An asparagine in a loop of the toluene tolerance protein from Oceanospirillales offers a polar foothold in the middle of a hydrophobic patch. Our binder, a nanobody, lays its CDR1 across this patch, between a helix and the edge of a strand.

Target sequence: MGALHRRKEGRSMKWLLSTSLVLWLLSPLAMATESGPEQVVRDITDRMLVLLKEQRALYHSDPETLYRALDELLTPVVAFDAIASSVVSAKYNRDATPEQMQRFEGVFKRSLVEFYGKAISQFDDSQFNITIVVKPVDPGKLDKRRVPVDMDVTTANGTLIPLTYTMFQDDNGNWKMRNVIVNGINIGKLFRTQFDQAMQDNNKNLQYVIDNWGAILSQSNELQSS

Starting nanobody: QVQLQESGGGLVQPGGSLRLSCAASGTVFIPLQMGWYRQAPGKERELVASIKGDDDTNYAESVEGRFTISRDNVKNTLYLQMNSLKPEDTAMYYCRDAVTDSWGQGTQVTVSS

Predicted complex (target, then binder):
């Protein structure tokens, strides 16, 4: 009777402590870490793969539906305003109006959605036989406002493609992508170089380059089409 | 989905120079992992030079110091500057992308007097 009574009381005390501890640990930490930068990268990657597997064929029959799906997927997790500002750079955005910058943000996003929608529609099913590993964030490189998230893609032929997403926390606490490094190439810097070249090629006419960015980008990534 | 087209080959005298170009076309979805290979008559195809990122280059010992690989990421074009050419550099030169495992058709380099 005494041994069973003490054992039962010990289990009850441990249960109460465990329950209280779990509630304490989950409430504030869950809110603070629920959408961390590596989880945002995992979520967008998984959703993109599902979208591409299920809907890429829409490009041939209803490309606008594919573009809308891509836009809806990317807009919450990509800092298009910050990227557009960085692509124009201090060299030109000092002289840009807020209306011109807002215009470019819209054209930039649309052009990327159209380009990737077209590129992806040309994949066959075997090209999705890839392995993706999103790496944990390195605590030794932690910068709360700017966090690199590394991701490795291994293609079906065994080629490793390293990516590093530059994740940035906005004023609302949301993590968004501001840049990516692919195969050691800084994509944001590449777009900035393309923008600067377009400005030089067009007599530094900012409005013209903004209004024609989609065509300029397509020419840069499509050599000698039929 | 990526097509590679080499150019810039030709006939050159020993000690001369050539610049090869490789234009990537089609849908270039991500930056490519590109390199130059060559095949002389009766020999196996061999790596000449490769580049990862902006400055991670690798050269065959037989060409190091004489050849320089580079690329223009805006134009998606790979280059091979070949200086101090020797008769043993005579070969068909090929551009390759490891990401898509794509090959160009090749450009002939002939070094003879």
């Amino acid at each position: 009777m005494g041994a069973l009574h003490r054992r039962k009381e010990g289990r009850s005390m441990k249960w109460l402590l465990s329950t209280s501890l779990v509630l304490w640990l989950l409430s504030p930490l869950a809110m603070a870490t629920e959408s961390g930068p590596e989880q945002v990268v995992r979520d967008i990657t998984d959703r993109m793969l599902v979208l591409l597997k299920e809907q890429r064929a829409l490009y041939h029959s209803d490309p606008e539906t594919l573009y809308r799906a891509l836009d809806e997927l990317l807009t919450p997790v990509v800092a298009f305003d910050a990227i557009a500002s960085s692509v124009v750079s201090a060299k030109y955005n000092r002289d840009a109006t807020p209306e011109q910058m807002q215009r470019f943000e819209g054209v930039f996003k649309r052009s990327l959605v159209e380009f990737y929608g077209k590129a992806i529609s040309q994949f066959d099913d075997s090209q999705f036989n890839i392995t993706i590993v999103v790496k944990p964030v390195d605590p030794g490189k932690l910068d709360k406002r700017r966090v690199p998230v590394d991701m490795d893609v291994t293609t079906a032929n065994g080629t490793l493609i390293p990516l590093t997403y530059t994740m940035f926390q906005d004023d609302n606490g949301n993590w968004k992508m501001r840049n990516v490094i692919v195969n050691g190439i800084n994509i944001g810097k590449l777009f900035r170089t393309q923008f600067d070249q377009a400005m030089q090629d067009n007599n530094k006419n900012l409005q013209y380059v903004i209004d024609n960015w989609g065509a300029i980008l397509s020419q840069s990534n499509e050599l000698q089409s039929s | 989905q990526v097509q590679l087209q080499e150019s810039g080959g030709g006939l050159v005298q020993p000690g001369g120079s050539l610049r090869l170009s490789c234009a990537a076309s089609g849908t270039v979805f991500i930056p490519l992992q590109m390199g130059w290979y060559r095949q002389a008559p009766g020999k196996e195809r061999e790596l000449v030079a490769s580049i990862k990122g902006d400055d991670d280059t690798n050269y065959a010992e037989s060409v190091e110091g004489r050849f320089t690989i580079s690329r223009d990421n805006v134009k998606n074009t790979l280059y091979l500057q070949m200086n101090s050419l020797k008769p043993e550099d005579t070969a068909m030169y090929y551009c390759r992308d490891a990401v898509t495992d794509s090959w160009g058709q090749g450009t002939q380099v002939t070094v003879s007097s």

The structures and effects described here all come from computation, and none is confirmed by experiment. Numbering is sequential along each chain, with no antibody scheme, and every residue I cite from 115 upward is the target's.

The first mutant is V28P/D54Q. In the nanobody, Val28 of CDR1 only grazes the target's Phe115 and Asn221, and Asp54 of CDR2 grazes Ile185. The predicted effect on binding is strongly positive, and this becomes the working design. The pose shifts: Pro28 settles against helical Phe115, Tyr116 and Ala119 and forms a backbone hydrogen bond to Tyr116, while Ile30 gains Ile185 and Leu190 and Pro31 loses its hold. Gln54 stays peripheral, so I suspect proline reshapes the loop, though the replacements are not tested separately.

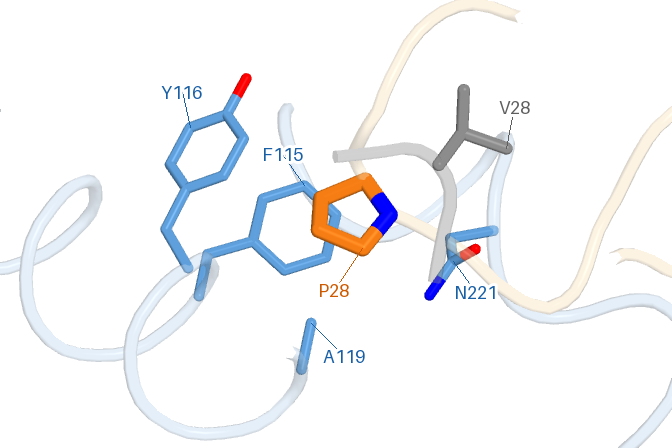
V28P beside Phe115, Tyr116 and Ala119, with the old side chain gray, the new one orange and target residues blue. Only one of the repeated predictions is pictured each time, with dashes for its possible hydrogen bonds; only those that persist from model to model count as bonds in the text.

P28R/L32R puts arginines in place of that proline and of Leu32, which rests on the target's Ile161, Val182 and Asn183. The call is that predicted binding is sharply down. No reliable pose emerges, but these largely hydrophobic surfaces are probably poor homes for long, charged side chains.

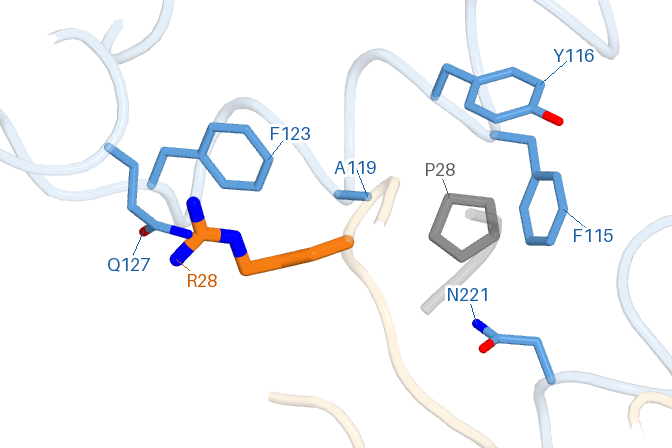
P28R laid onto the earlier design's pose, near target Phe115, Tyr116, Ala119 and Phe123.

I30L/G53I alters Ile30, lying against Ile185 and Leu190, and Gly53, which brushes Asn183 and Ile185. Binding is expected to decrease greatly relative to the working design. The nanobody cannot be placed with confidence, so I cannot apportion the loss.

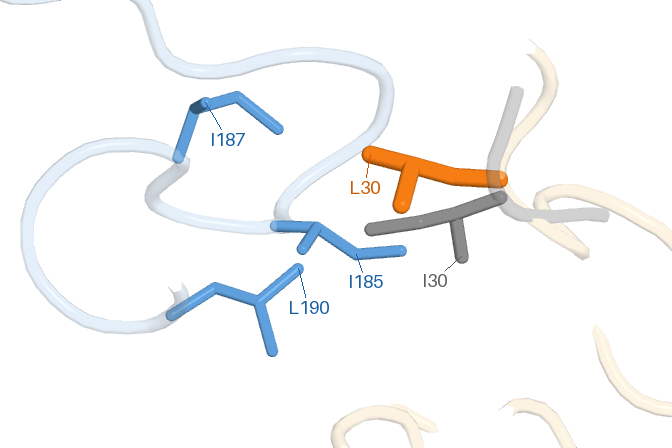
I30L with target Ile185, Ile187 and Leu190.

A98D adds a carboxylate in CDR3, where Ala98 just reaches Asn157 and Thr159. Predicted affinity falls steeply. The pose is too uncertain for contacts to explain why.

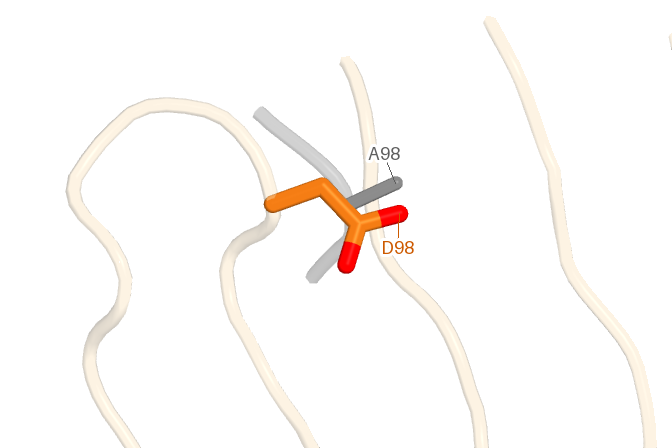
A98D, with no target residue close enough to draw.

P31I/A98D repeats that replacement and also changes Pro31, which currently has no steady partner. Should the binder carry both, its affinity is predicted to rise, and the pair joins the working design. The backbones of Ile30 and Ile31 now hydrogen-bond to Asn183, that of Asp98 to Asn157 and Thr159, and that of Gly26 to Gln122. Since A98D alone fares badly, P31I seems to make the difference, perhaps by freeing the backbone to engage Asn183. Whether the aspartate now helps remains open.

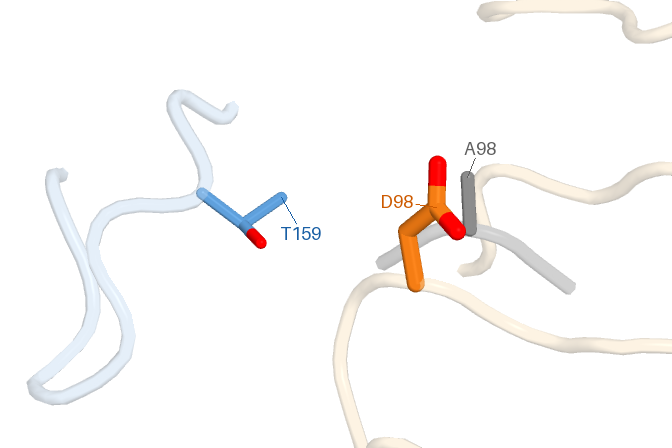
A98D beside target Thr159.

Q33N shortens Gln33, which hydrogen-bonds to both Asn183 and the backbone of Leu160. The prediction is that it weakens binding. Asn33 keeps only the Asn183 bond, presumably being a methylene too short to bridge the two.

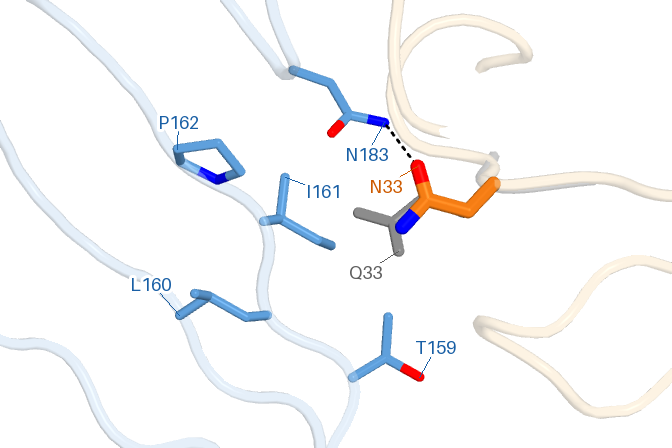
Q33N with target Leu160, Ile161 and Asn183.

I30M/T100V changes Ile30, now nestled among Val182, Ile185 and Ile187, and Thr100, which has no lasting contact. The computed effect is strongly negative. Met30 gives up Ile185, and although Val100 finds Phe123, neighbouring Asp101 loses its hydrogen bond to Asn157. Flexible methionine may fit the patch poorly, but either replacement could be responsible.

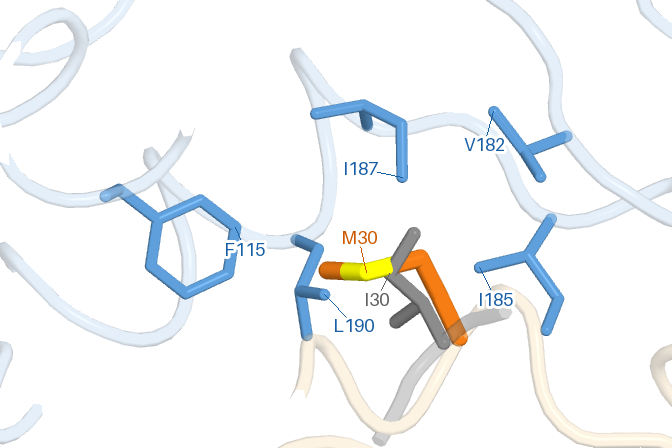
I30M among target Val182, Ile185 and Ile187.

Q33R/V99S replaces the bridging glutamine along with Val99, which leans on Phe123 and Ile161 and bonds through its backbone to Asn157. Modelled binding is far down. There is no trustworthy pose, though giving up a polar bridge and a hydrophobic contact together is a plausible cause.

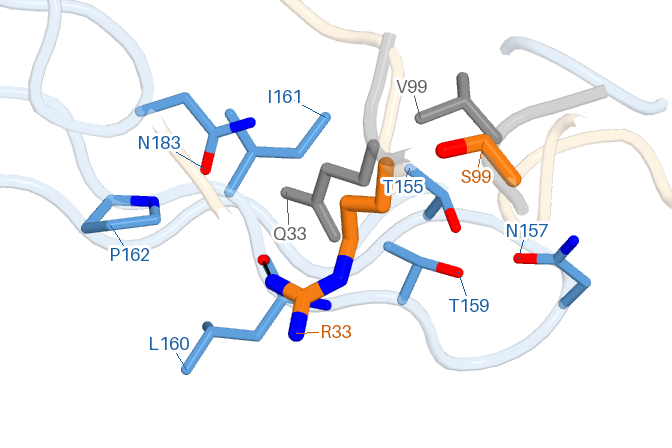
Q33R/V99S with target Asn157, Leu160, Ile161 and Asn183.

In T27I/I31R, the outgoing Thr27 skims Ala119 and Gln122, and Ile31 makes its backbone bond to Asn183. Binding is expected to decrease markedly. With the pose unresolved, I can only speculate that arginine sits badly near hydrophobic Val182.

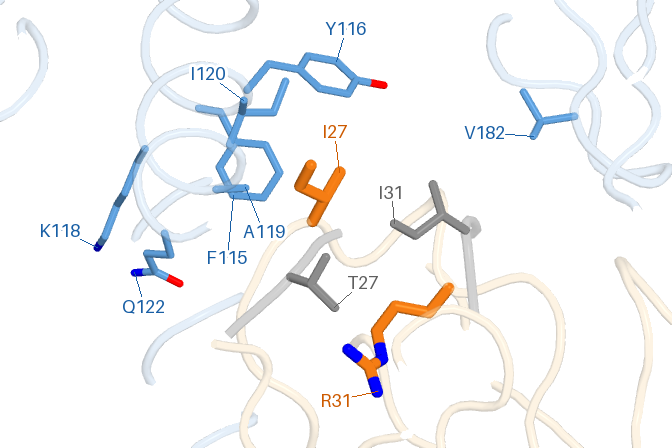
T27I/I31R with target Ala119, Gln122 and Val182.

P28L exchanges the proline seated on Phe115 and Ala119 for leucine. Computed affinity falls. Leu28 touches the same pair, but Gly26 and Ile31 lose their backbone bonds, while Leu32 picks one up to Asn183. This suggests that proline contributes loop shape as well as hydrophobic surface.

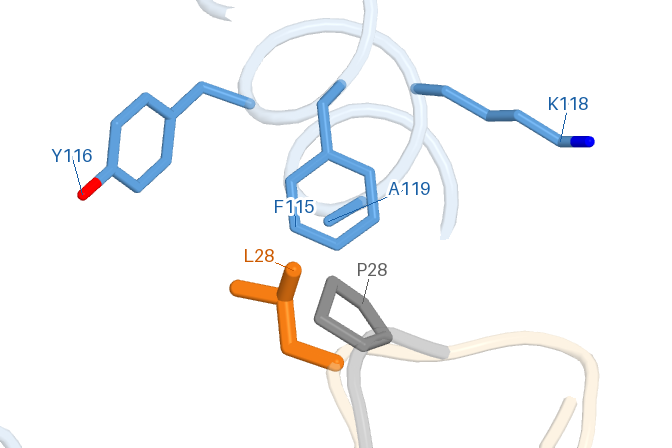
P28L against target Phe115 and Ala119.

V99T/D101K changes two CDR3 residues, Val99 on Phe123 and Ile161, and Asp101, hydrogen-bonded to Asn157. With these, the binder's affinity is predicted to drop a long way. Thr99 makes only glancing contacts, and Lys101 lies against Asn157 without bonding to it. Lost packing and lost hydrogen bonds may both matter.

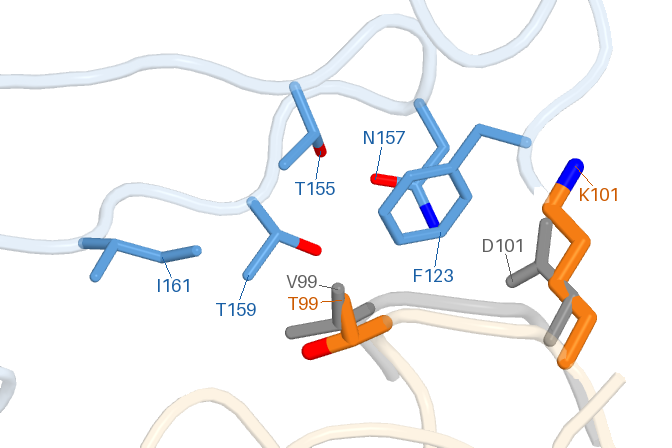
V99T/D101K with target Phe123, Asn157 and Ile161.

I30L now comes alone, replacing the isoleucine that contacts Val182, Ile185 and Ile187. I expect from the modelling that it weakens binding severely. Leu30 retains the backbone bond to Asn183 but trades Val182 for Leu190, and Val99 loses its bond to Asn157. As the two side chains are isomers, the patch appears sensitive to shape.

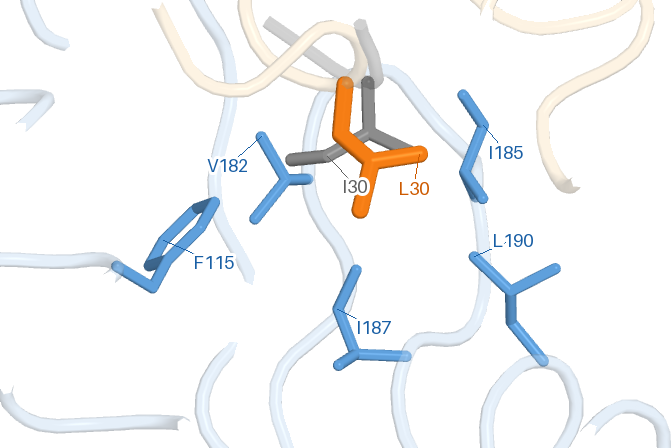
I30L among target Val182, Ile185, Ile187 and Leu190.

T27I/P28I installs isoleucines facing the helix, where Thr27 makes light contact and Pro28 covers Phe115 and Ala119. The predicted effect is negative. Ile27 takes up both those residues, but Ile28 keeps only Ala119, Gly26 releases Gln122, and Ile30 leaves Val182. Added hydrophobic bulk apparently cannot substitute for proline's geometry.

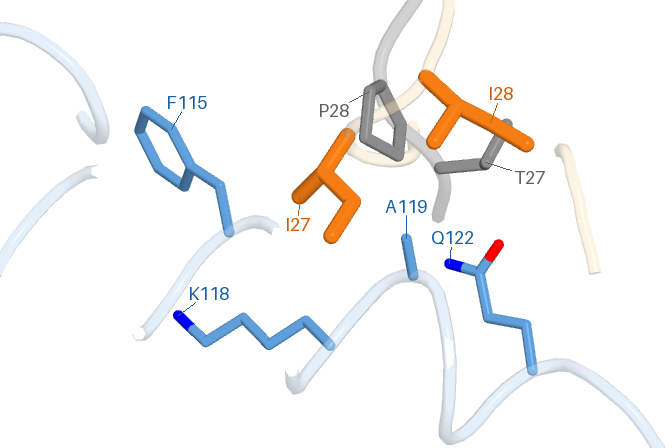
T27I/P28I beside target Phe115, Ala119 and Gln122.

I30F puts an aromatic ring where Ile30 meets Val182, Ile185 and Ile187. Here predicted binding is up, and Phe30 enters the working design. It keeps all three partners and the backbone bond to Asn183, although Val99 loses its bond to Asn157. The contacts alone do not explain the gain, but the ring may fill the patch more completely, whereas methionine and leucine each abandon part of it.

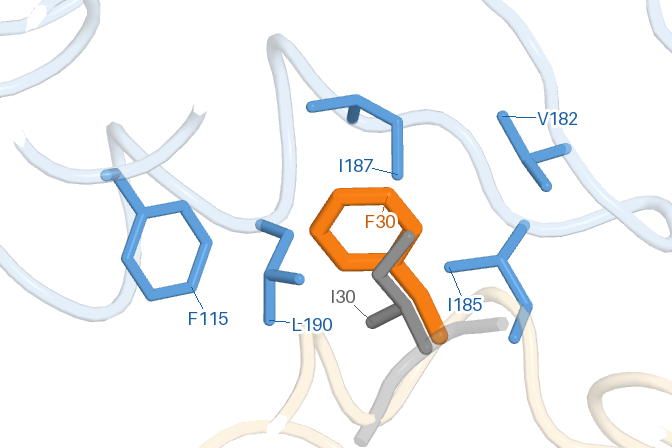
I30F among target Phe115, Val182, Ile185 and Ile187.

Q33V removes the amide linking the Leu160 backbone and Asn183. Binding is expected to decrease greatly. Val33 merely rests on Thr159, and its side chain cannot make either hydrogen bond, which supports the idea that both glutamine's reach and its polarity count.

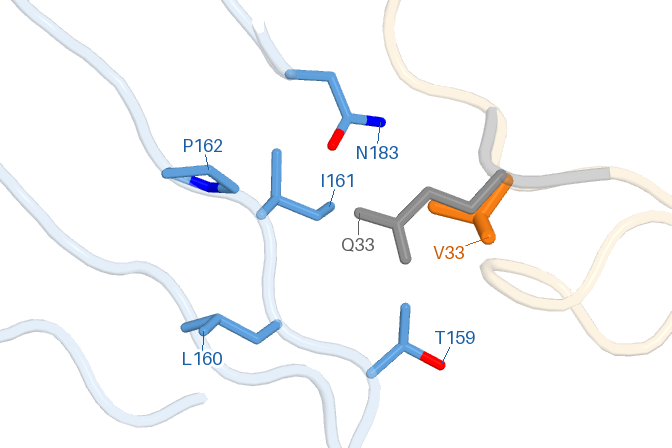
Q33V with target Thr159, Leu160 and Asn183.

F30H/V99I changes Phe30, on its hydrophobic patch, and Val99, on Ile161. Modelled affinity falls sharply. His30 hydrogen-bonds to Tyr116 and gains Leu190 but leaves Val182. Ile99 still meets Ile161, while the nanobody's Asn73 loses Ile185 and Asp98 its bond to Thr159. I suspect the polar ring suits the patch poorly, though V99I may share the blame.

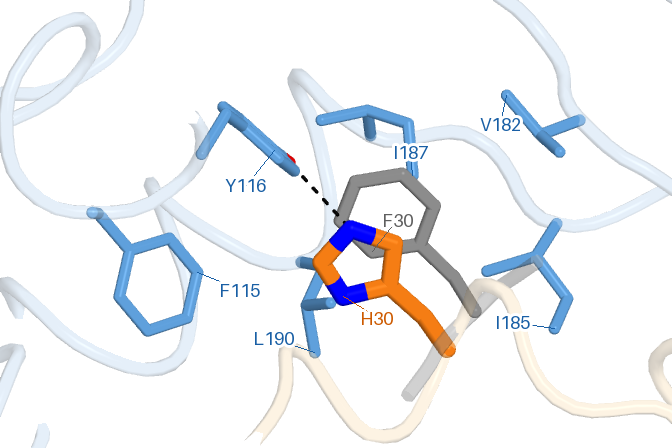
F30H with target Tyr116, Val182, Ile185 and Ile187.

The best design overall is V28P/I30F/P31I/D54Q/A98D. It is predicted to bind far better than the starting nanobody, and its interface is modelled with confidence.

Final sequence: QVQLQESGGGLVQPGGSLRLSCAASGTPFFILQMGWYRQAPGKERELVASIKGQDDTNYAESVEGRFTISRDNVKNTLYLQMNSLKPEDTAMYYCRDDVTDSWGQGTQVTVSS

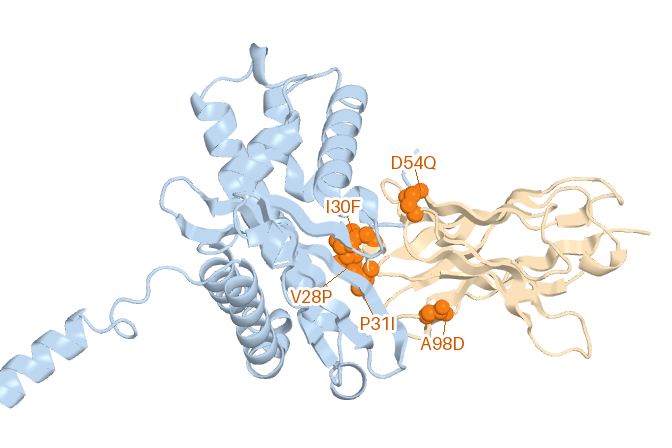
The final complex, with the target pale blue, the binder pale orange and side chains that differ from the start as orange spheres.

Against this target, the predictions favor a CDR1 that combines close hydrophobic fit with hydrogen bonds to Asn183. That means proline at binder position 28 against Phe115 and Ala119, phenylalanine at 30 across Val182, Ile185 and Ile187, and a backbone at 30 and 31 able to reach Asn183, as it does with Ile31. Position 33 wants glutamine to span Asn183 and the Leu160 backbone. In CDR3, where the evidence comes mostly from paired replacements, the favored arrangement has Val99 on Ile161, Asp101 bonded to Asn157, and the backbone at 98 bonded to Asn157 and Thr159. The predictions argue against arginines in CDR1, leucine or isoleucine at 28, shorter side chains at 33, and Asp98 while Pro31 remains. At 30 they disfavor leucine, and probably methionine and histidine too.